The starting design was a 121-residue nanobody directed against a transmembrane protein from Paraburkholderia.

Target sequence: MRLSVSVYRLSGLMFRLAFYLASYLASRLFPFVHAFRRHASRAASSGAGTVLRSAACVAVTGAALIACSPTYDWRTVANDAQGYSVDLPAKPSNDERQIDIAGTPMKMAMQIAEADHTVFAVGSVTLPSDDPQVQRAALEFLRAGLARNLGATPDAHATQIPLAAGGQVPGIEMTFSGKAGANQEPRTMHARLVARGRHVYQAAIIGSKNPAPEQIDQFFQSFKLD

Starting nanobody: QVQLQESGGGLVQAGGSLRLSCTYSGQTTSLLVVGWFRQAPGKERETVATIIIAFGGTQYADAVKGRFTISRDNAKDTVYLEMNSLKPEDTAVYYCASGNNLDRSDGYLNWGQGTQVTVSS

Co-folded model of the target and the binder:
Amino acid sequence: MRLSVSVYRLSGLMFRLAFYLASYLASRLFPFVHAFRRHASRAASSGAGTVLRSAACVAVTGAALIACSPTYDWRTVANDAQGYSVDLPAKPSNDERQIDIAGTPMKMAMQIAEADHTVFAVGSVTLPSDDPQVQRAALEFLRAGLARNLGATPDAHATQIPLAAGGQVPGIEMTFSGKAGANQEPRTMHARLVARGRHVYQAAIIGSKNPAPEQIDQFFQSFKLD
Amino acid sequence: QVQLQESGGGLVQAGGSLRLSCTYSGQTTSLLVVGWFRQAPGKERETVATIIIAFGGTQYADAVKGRFTISRDNAKDTVYLEMNSLKPEDTAVYYCASGNNLDRSDGYLNWGQGTQVTVSS
């Protein structure tokens, strides 16, 4: 019942249904076999019957291969409104809402993708000004929120965030891998925090286990500010 | 995966108040957003309120703005829905769910069992 288990998950139905051509495969293939047999009998008076069988096999194999998507389906996402670009491992979802930083309402925009049970996200807080004190308050708010969500104190150290035009700006890198929270669950986090102009950004990978280093590198090396 | 459990449903008179609780457990590091949803008999499930666990940012359906408040207590791994000025139209099964997307039908992957709220006139 491998195919029946996959049908049980309704999310992503379009690509799953393409894969599940098969739980009803006999009925789908049955009409296909009938059409192929009629074609083969017409072609039997020539050598074309072997070509039709070969073409049919290739077509079926090709369709099955097209239905598969990679676990990490990386694409570049340009966010001109928030002033960054990044690679994400799936089609992002978007979220925008108000947050309150030290009594001041600010807009937070997020782009979120999930792959292999791991969340890849970029958040941008639009600040009321580019005053360094405002930037620092928003940076601390994001740092504290990520640490609170983690339920542990991550390791933190300086890093550099590339600019699209060349050069870089200083930021904060935060990492954790271990057990955390009230239930001491396995948790991992990799994050970069940076201020630029009237924005404070977070780029984060959050999950229960680390992705392969190449996936971590793909995300963070692609994260650039305008 | 994340597991969610609702409590606090019941019968209340119109104009009354009720607080729902949603306790979550499991692999909560993938838990970015928790939301309350409701489904009245014969109607489609609809969003009521959502919160970003890490930052406390909230969103509300228009029908509940000013009457309902979503909040979180990260020390207890719990999200609350405080419902005030209840109306008979608020009668529904209320669900807690979690995910990483508010605008996609497949963005909420973990759902609780639901709790009945009945508002009598």
């Amino acid at each position: 019942m491998r195919l029946s288990v996959s049908v049980y998950r309704l999310s992503g139905l379009m690509f799953r249904l393409a894969f599940y051509l098969a739980s009803y495969l006999a009925s789908r293939l049955f009409p296909f076999v009938h059409a192929f047999r009629r074609h083969a009998s017409r072609a039997a008076s020539s050598g074309a019957g072997t070509v039709l069988r070969s073409a049919a096999c290739v077509a079926v194999t090709g369709a099955a291969l097209i239905a598969c998507s990679p676990t990490y389906d990386w694409r570049t996402v340009a966010n001109d409104a928030q002033g960054y670009s990044v690679d994400l491992p799936a089609k992002p979802s978007n979220d925008e809402r108000q947050i309150d930083i030290a009594g001041t309402p600010m807009k937070m925009a997020m782009q979120i993708a999930e792959a292999d049970h791991t969340v890849f996200a970029v958040g941008s807080v639009t600040l009321p000004s580019d005053d360094p004190q405002v930037q620092r308050a928003a940076l601390e708010f994001l740092r504290a929120g990520l640490a609170r969500n983690l339920g542990a104190t991550p390791d933190a150290h300086a890093t550099q965030i590339p600019l699209a035009a060349g050069g870089q700006v200083p930021g904060i890198e935060m990492t954790f891998s271990g057990k955390a929270g009230a239930n001491q669950e396995p948790r991992t986090m990799h994050a970069r925090l940076v201020a630029r102009g009237r924005h404070v950004y977070q780029a984060a990978i959050i999950g229960s286990k680390n992705p392969a280093p190449e996936q971590i590198d793909q995300f963070f090396q692609s994260f650039k500010l305008d | 995966q994340v597991q969610l459990q609702e409590s606090g449903g019941g019968l209340v008179q119109a104009g009354g108040s009720l607080r729902l609780s949603c306790t979550y457990s499991g692999q909560t590091t993938s838990l970015l957003v928790v939301g309350w949803f409701r489904q009245a008999p014969g109607k489609e499930r609809e969003t009521v309120a959502t919160i970003i666990i890490a930052f406390g940012g909230t969103q509300y359906a228009d029908a509940v703005k000013g009457r309902f408040t979503i909040s979180r207590d990260n020390a207890k791994d719990t999200v609350y829905l405080e419902m005030n000025s209840l109306k008979p139209e608020d009668t529904a099964v209320y669900y807690c769910a979690s995910g990483n997307n508010l605008d996609r039908s497949d963005g909420y992957l973990n759902w609780g069992q639901g709790t009945q709220v009945t508002v009598s006139s």

Every structure and binding outcome here was computed, not measured. Residues are numbered sequentially along each chain, without an antibody numbering scheme.

All three binding loops met the target. In CDR1, Thr28 hydrogen-bonded to target Glu185, Thr29 lay against target Arg187 and Gly207, and Leu32 against target Ile112 and Val119. In CDR2, Thr50, Ile52 and Gln59 gathered around target Arg97, while Phe55 sat among target Met108, Leu146 and Gln202. In CDR3, Asn100 hydrogen-bonded to target Glu114 and Leu102 rested on target Asp95.

F55L, when compared with the starting design, produced much looser predicted binding. Leucine kept the hydrophobic character but gave up the broad ring that had met target Met108, Leu146 and Gln202. The mutant could not be placed reliably, suggesting that the loop, as it then stood, depended on that ring.

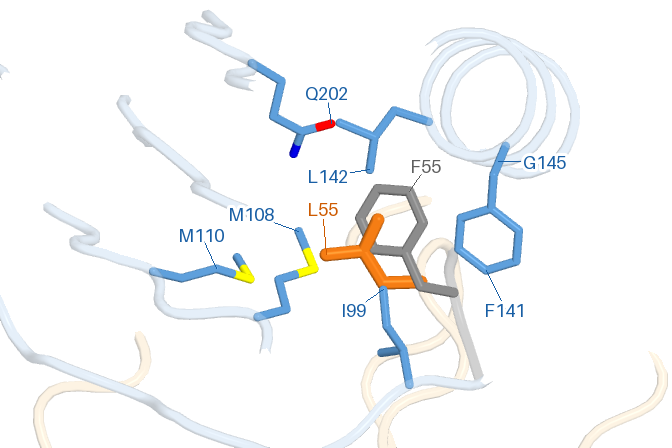
F55L laid onto the earlier pose near target Met108, Met110 and Gln202, with the old side chain gray, the new one orange and target residues blue. These views use one predicted model apiece and draw its polar contacts as dashes; some don't hold up in repeat predictions, and the text doesn't count them.

Predicted binding improved after T29Y. The larger tyrosine still met target Arg187, reached target Asn149, Leu150 and Ile206, and made a backbone hydrogen bond to target Glu185. Its ring probably covered nonpolar surface beyond threonine's reach. Binder Asp103 also gained contact with target Ser93, and this mutant became the running best.

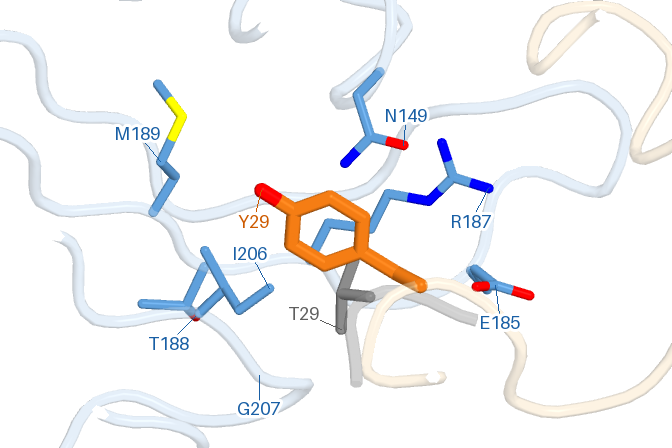
T29Y among target Asn149, Glu185, Arg187 and Ile206.

The F55E mutant was predicted to perform far worse than the running best. Binder Phe55 had occupied a largely nonpolar pocket formed by target Met108, Met110, Ala121, Leu146, Gln202 and Ala204. Glutamate yielded no trustworthy placement, plausibly because burying a charge there was costly.

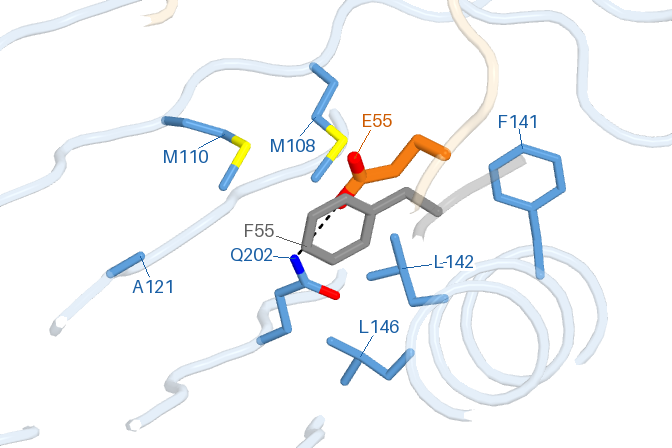
F55E beside target Met108, Met110, Ala121 and Leu146.

I52V was a neutral swap for modelled binding. Valine, one carbon smaller, met target Arg97 and Met110 as isoleucine had, and binder Phe55 added contact with target Gly123. The extra carbon seemed dispensable, but neutral swaps were not carried forward.

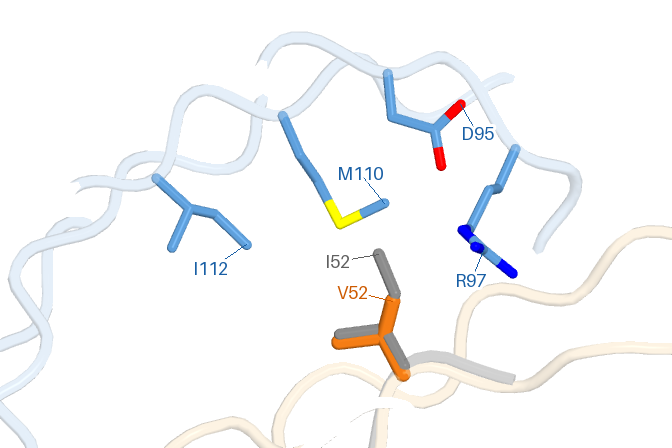
I52V beside target Arg97 and Met110.

The computed consequence of T50S was preserved binding. Serine retained the hydroxyl group, and both the side-chain and backbone hydrogen bonds to target Arg97 survived. Threonine's methyl group apparently contributed little.

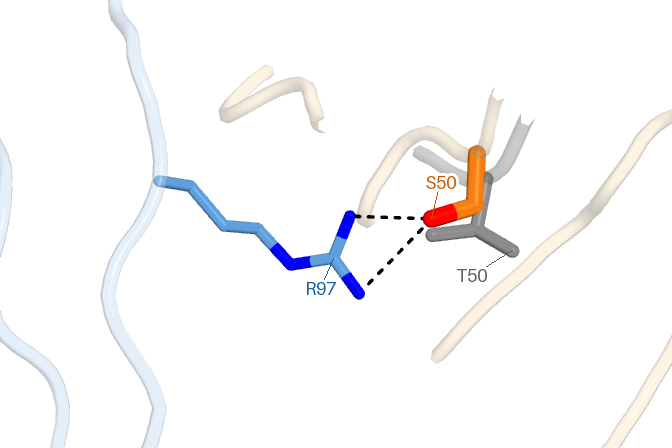
T50S next to target Arg97.

T28R+L32G+A54T+L102K produced looser predicted binding than the running best. Binder Leu32 and Leu102 had both leaned on target Ile112, the latter also on target Asp95, but neither replacement held a contact. Binder Arg28 was likewise unengaged, Thr54 stayed peripheral, and Asp103 left target Ser93. Lost hydrophobic packing was a plausible cause, though no swap was isolated.

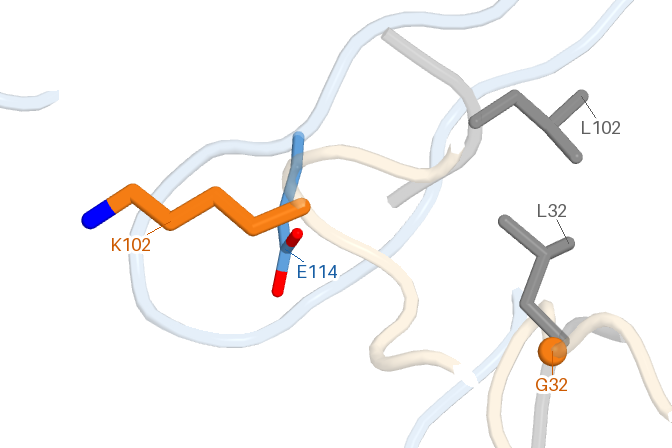
L102K and L32G near target Glu114, with the old binder laid onto the new pose.

Modelled binding deteriorated after S30Q. Serine had only grazed target Val119, Ile206 and Gly207, whereas glutamine pressed against Ile206 and made a backbone hydrogen bond to target Asn149. However, the nanobody moved, and its Tyr29 lost target Asn149, Leu150 and Arg187. The longer side chain seemed to gain contacts at its neighbour's expense.

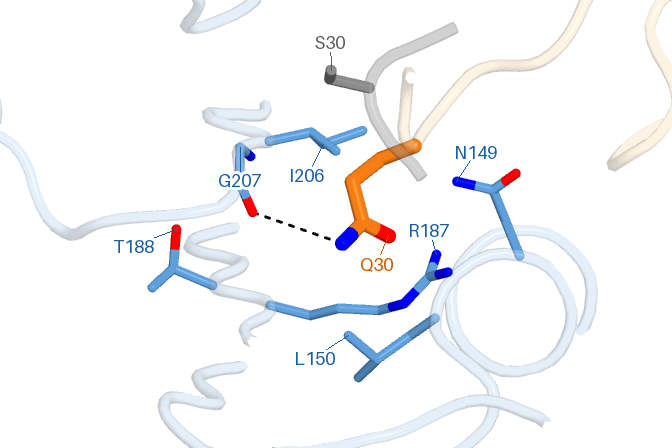
S30Q among target Asn149, Leu150, Arg187 and Ile206.

The L32M mutant was predicted to perform on par with the running best. Methionine, another sizeable nonpolar residue, took over leucine's contact with target Ile112 and added nothing new.

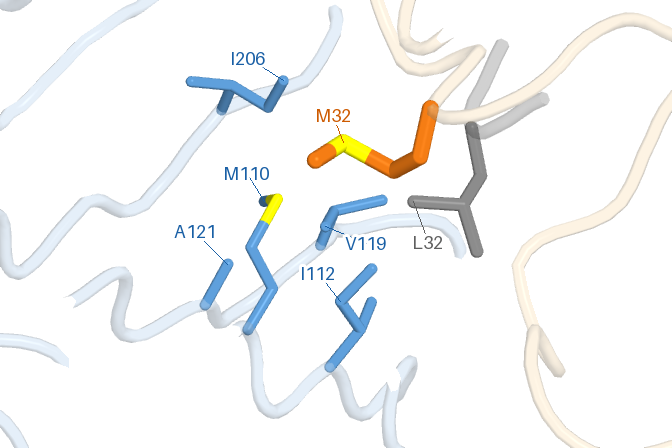
L32M near target Ile112 and Val119.

T58S amounted to a neutral edit for computed binding. Binder position 58 hydrogen-bonded to target Gln98 backbone to backbone, a link that survived removal of the side-chain methyl group.

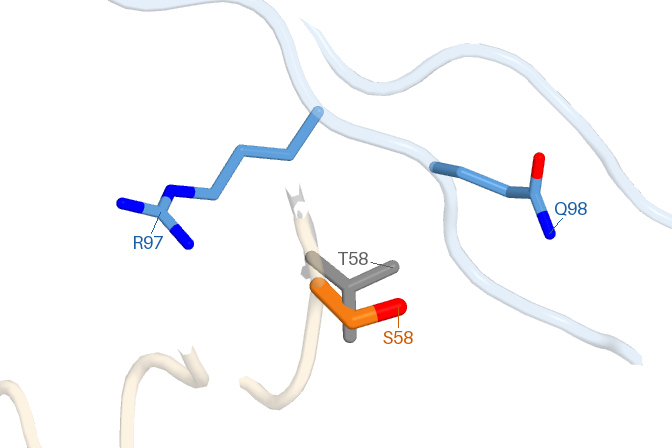
T58S alongside target Arg97 and Gln98.

The predicted consequence of T50W was greatly weakened binding. Threonine had hydrogen-bonded to target Arg97, while the tryptophan mutant found no dependable binding position. Since serine had been tolerated, the site probably suited a small hydroxyl-bearing residue and lacked room for an indole ring.

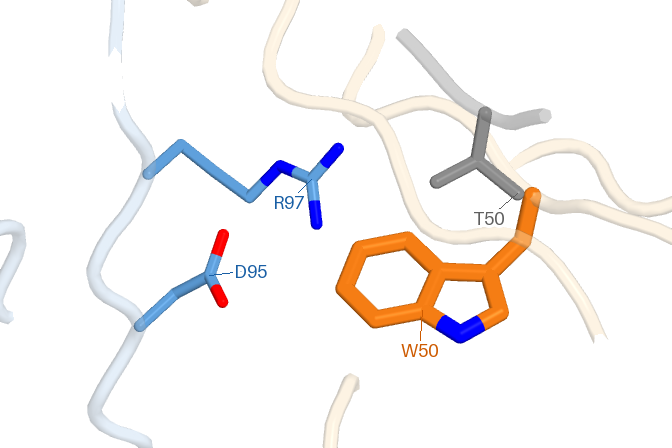
T50W near target Asp95 and Arg97.

F55L+T58V+N100R+N101L produced tighter predicted binding and became the running best. Binder Leu55 nestled against target Met110, Ala121 and Ile206, with a backbone hydrogen bond to target Gln202. Val58 kept the backbone link to target Gln98 and added packing there. Arg100 turned a glancing contact with target Glu114 into a salt bridge, and Leu101 traded a hydrogen bond to target Ser93 for contact with target Asp95 and Ile112.

Elsewhere, binder Ala54 and Tyr60 engaged target Asn149 and Gln98, respectively, while binder Leu102 and Asp103 released target Asp95 and Ser93. F55L had fared badly alone in the starting design, so its effect apparently depended on the surrounding sequence. No single swap could be credited.

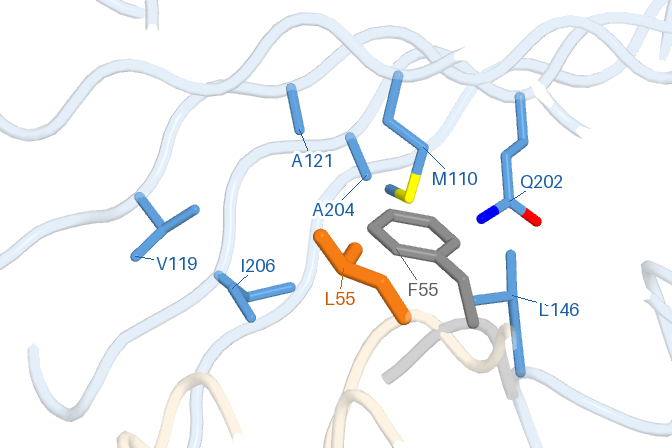
F55L in the combined mutant, among target Met110, Ala121, Gln202 and Ile206.

Computed binding deteriorated sharply after T28I+Y29N+S30H+Q59E. Binder Asn29 lost tyrosine's hold on target Leu150, Glu185, Arg187 and Ile206. Glu59 formed a salt bridge with target Arg97, but gave up hydrogen bonds to target Asp95 and the Glu96 backbone and brought a like charge near Asp95. Binder Ile28 remained marginal, and Tyr60 left target Gln98. These losses apparently outweighed the contacts His30 gained with target Ile206 and Gly207.

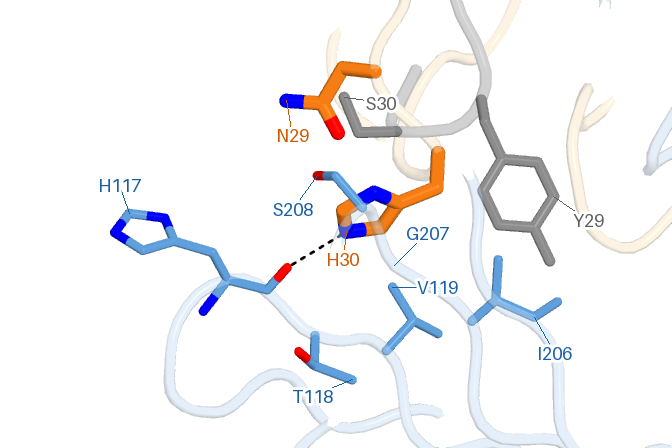
Y29N and S30H near target Ile206 and Gly207, with the old binder laid onto the new pose.

The G26Q+L32A+G57A+L101P mutant was predicted to perform worse than the running best. Proline abandoned leucine's contacts with target Asp95 and Ile112. Binder Ala57 reached target Arg97, but nearby Ala54 lost its bond to target Asn149, and Leu55 lost target Met110 and Gln202. Binder positions 26 and 32 had contributed little contact, so the changes in CDR2 and CDR3 were likelier causes.

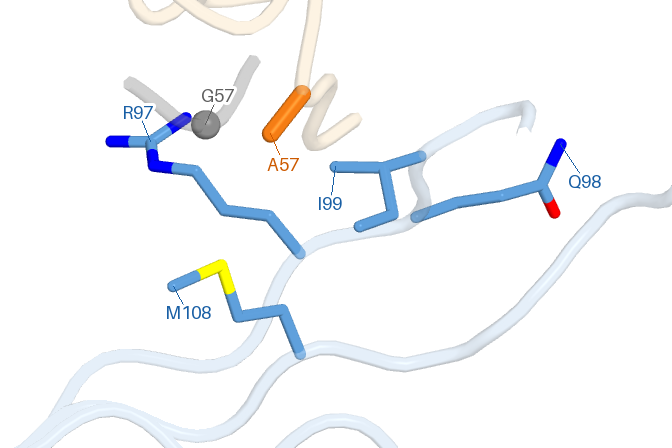
G57A beside target Arg97, Gln98 and Met108.

T28K+Y29E+I53L+G57A was a large downgrade to modelled binding. Binder Glu29 kept none of tyrosine's contacts, and positions 28 and 53 lost their faint ones. Ala57 again met target Arg97, but the nanobody resettled, with Leu55 losing target Met110 and Gln202 and Val58 its packing against target Gln98. Removing Tyr29 probably contributed, although the swaps could not be separated.

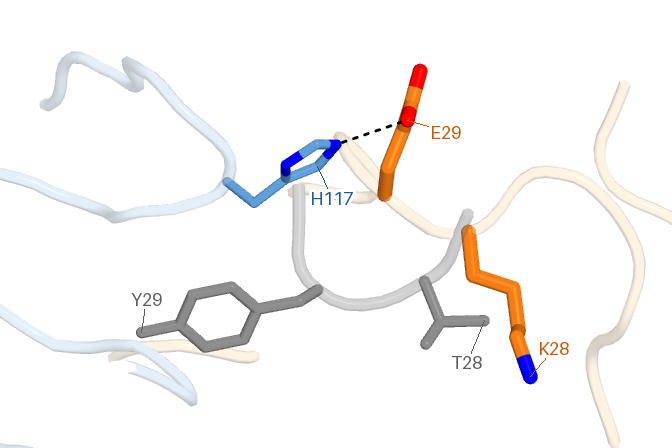
Y29E and T28K near target His117, with the old binder laid onto the new pose.

The consequence of V33I was strengthened predicted binding, and it joined the running best. Both valine and isoleucine merely brushed target Arg97. Binder Ser30 gained contact with target Gly207, hinting at an indirect adjustment of CDR1, but the contacts at position 33 did not explain the gain.

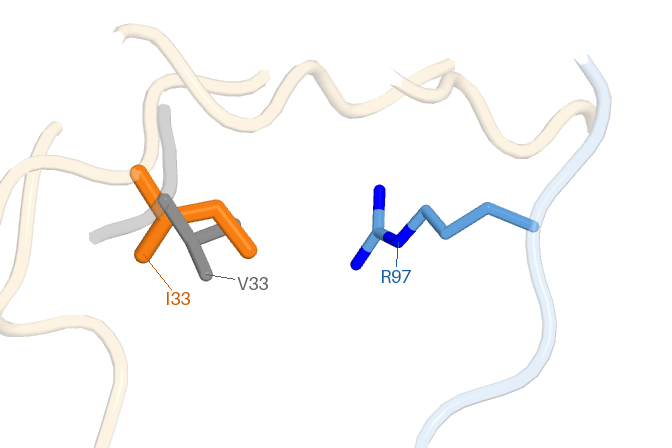
V33I near target Arg97.

I52L+I53L+G56M+V58P produced much looser computed binding. Several contacts appeared: binder Leu52 added target Met110, Leu53 made a backbone hydrogen bond to target Asn149, and Met56 reached target Phe141 and Gly145. Yet Pro58, which lacks an amide hydrogen, lost the backbone link to target Gln98. Binder Tyr60 also left Gln98, and Leu101 left target Ile112. Breaking the backbone pairing may have outweighed all the additions.

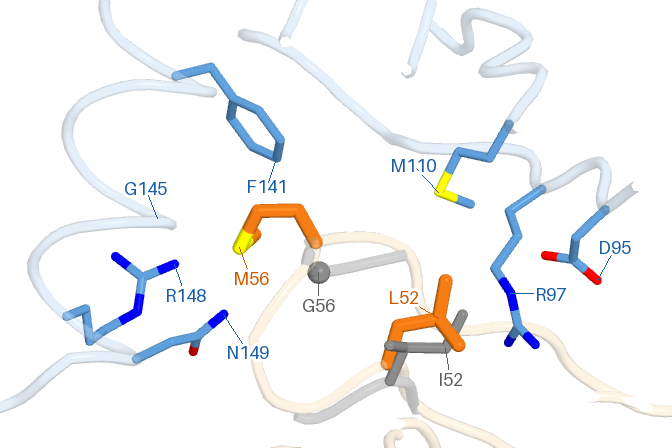
G56M and I52L among target Arg97, Met110, Phe141 and Gly145.

The L102V mutant was predicted to perform on par with the running best. The shorter valine retained target Ile112 and Glu114 but not Ala113, while contact with target Val119 passed from binder Leu31 to Leu101. Nonpolar coverage seemed roughly conserved, and Leu102 stayed.

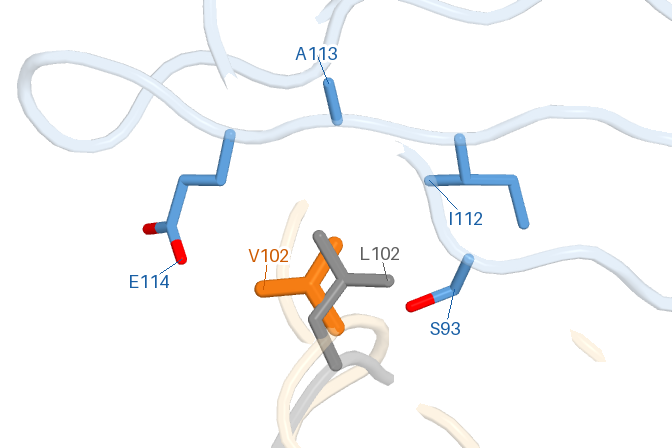
L102V beside target Ile112, Ala113 and Glu114.

The best design overall carried T29Y+V33I+F55L+T58V+N100R+N101L. It was predicted to bind far better than the start, with moderate confidence in the modelled interface.

Final nanobody: QVQLQESGGGLVQAGGSLRLSCTYSGQTYSLLIVGWFRQAPGKERETVATIIIALGGVQYADAVKGRFTISRDNAKDTVYLEMNSLKPEDTAVYYCASGRLLDRSDGYLNWGQGTQVTVSS

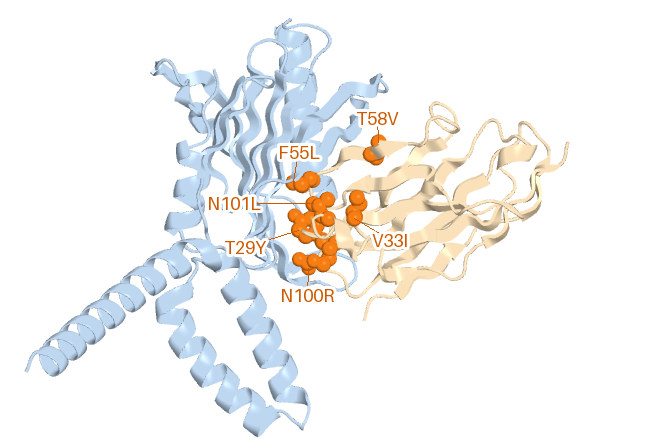
The final complex, with the target pale blue, the binder pale orange and side chains that differ from the start as orange spheres.

Against this target, the predictions favored tyrosine at binder position 29, spread over target Leu150, Arg187 and Ile206, with a small residue at 30 and isoleucine at 33. In CDR2, they favored a small hydroxyl-bearing residue at 50 for target Arg97, a backbone at 58 able to pair with target Gln98, and neutral glutamine at 59 beside target Asp95. Position 55 suited a hydrophobic side chain facing target Met110 and Ala121, with leucine succeeding only alongside other swaps. In CDR3, the preferred combination set arginine at 100 against target Glu114 and nonpolar residues at 101 and 102 over target Ile112. Framework Asn74 and Asp77, never varied, added hydrogen bonding to the backbone of target Arg148 and Asn149 and a salt bridge to target Arg187, respectively.

The predictions disfavored negative charge at binder position 55, bulk at 50 and glutamine at 30. Less certainly, because these came in groups, they also disfavored replacing Tyr29 with asparagine or glutamate, stripping the leucines from target Ile112, and placing alanine at 57, glutamate at 59 or proline at 58 or 101.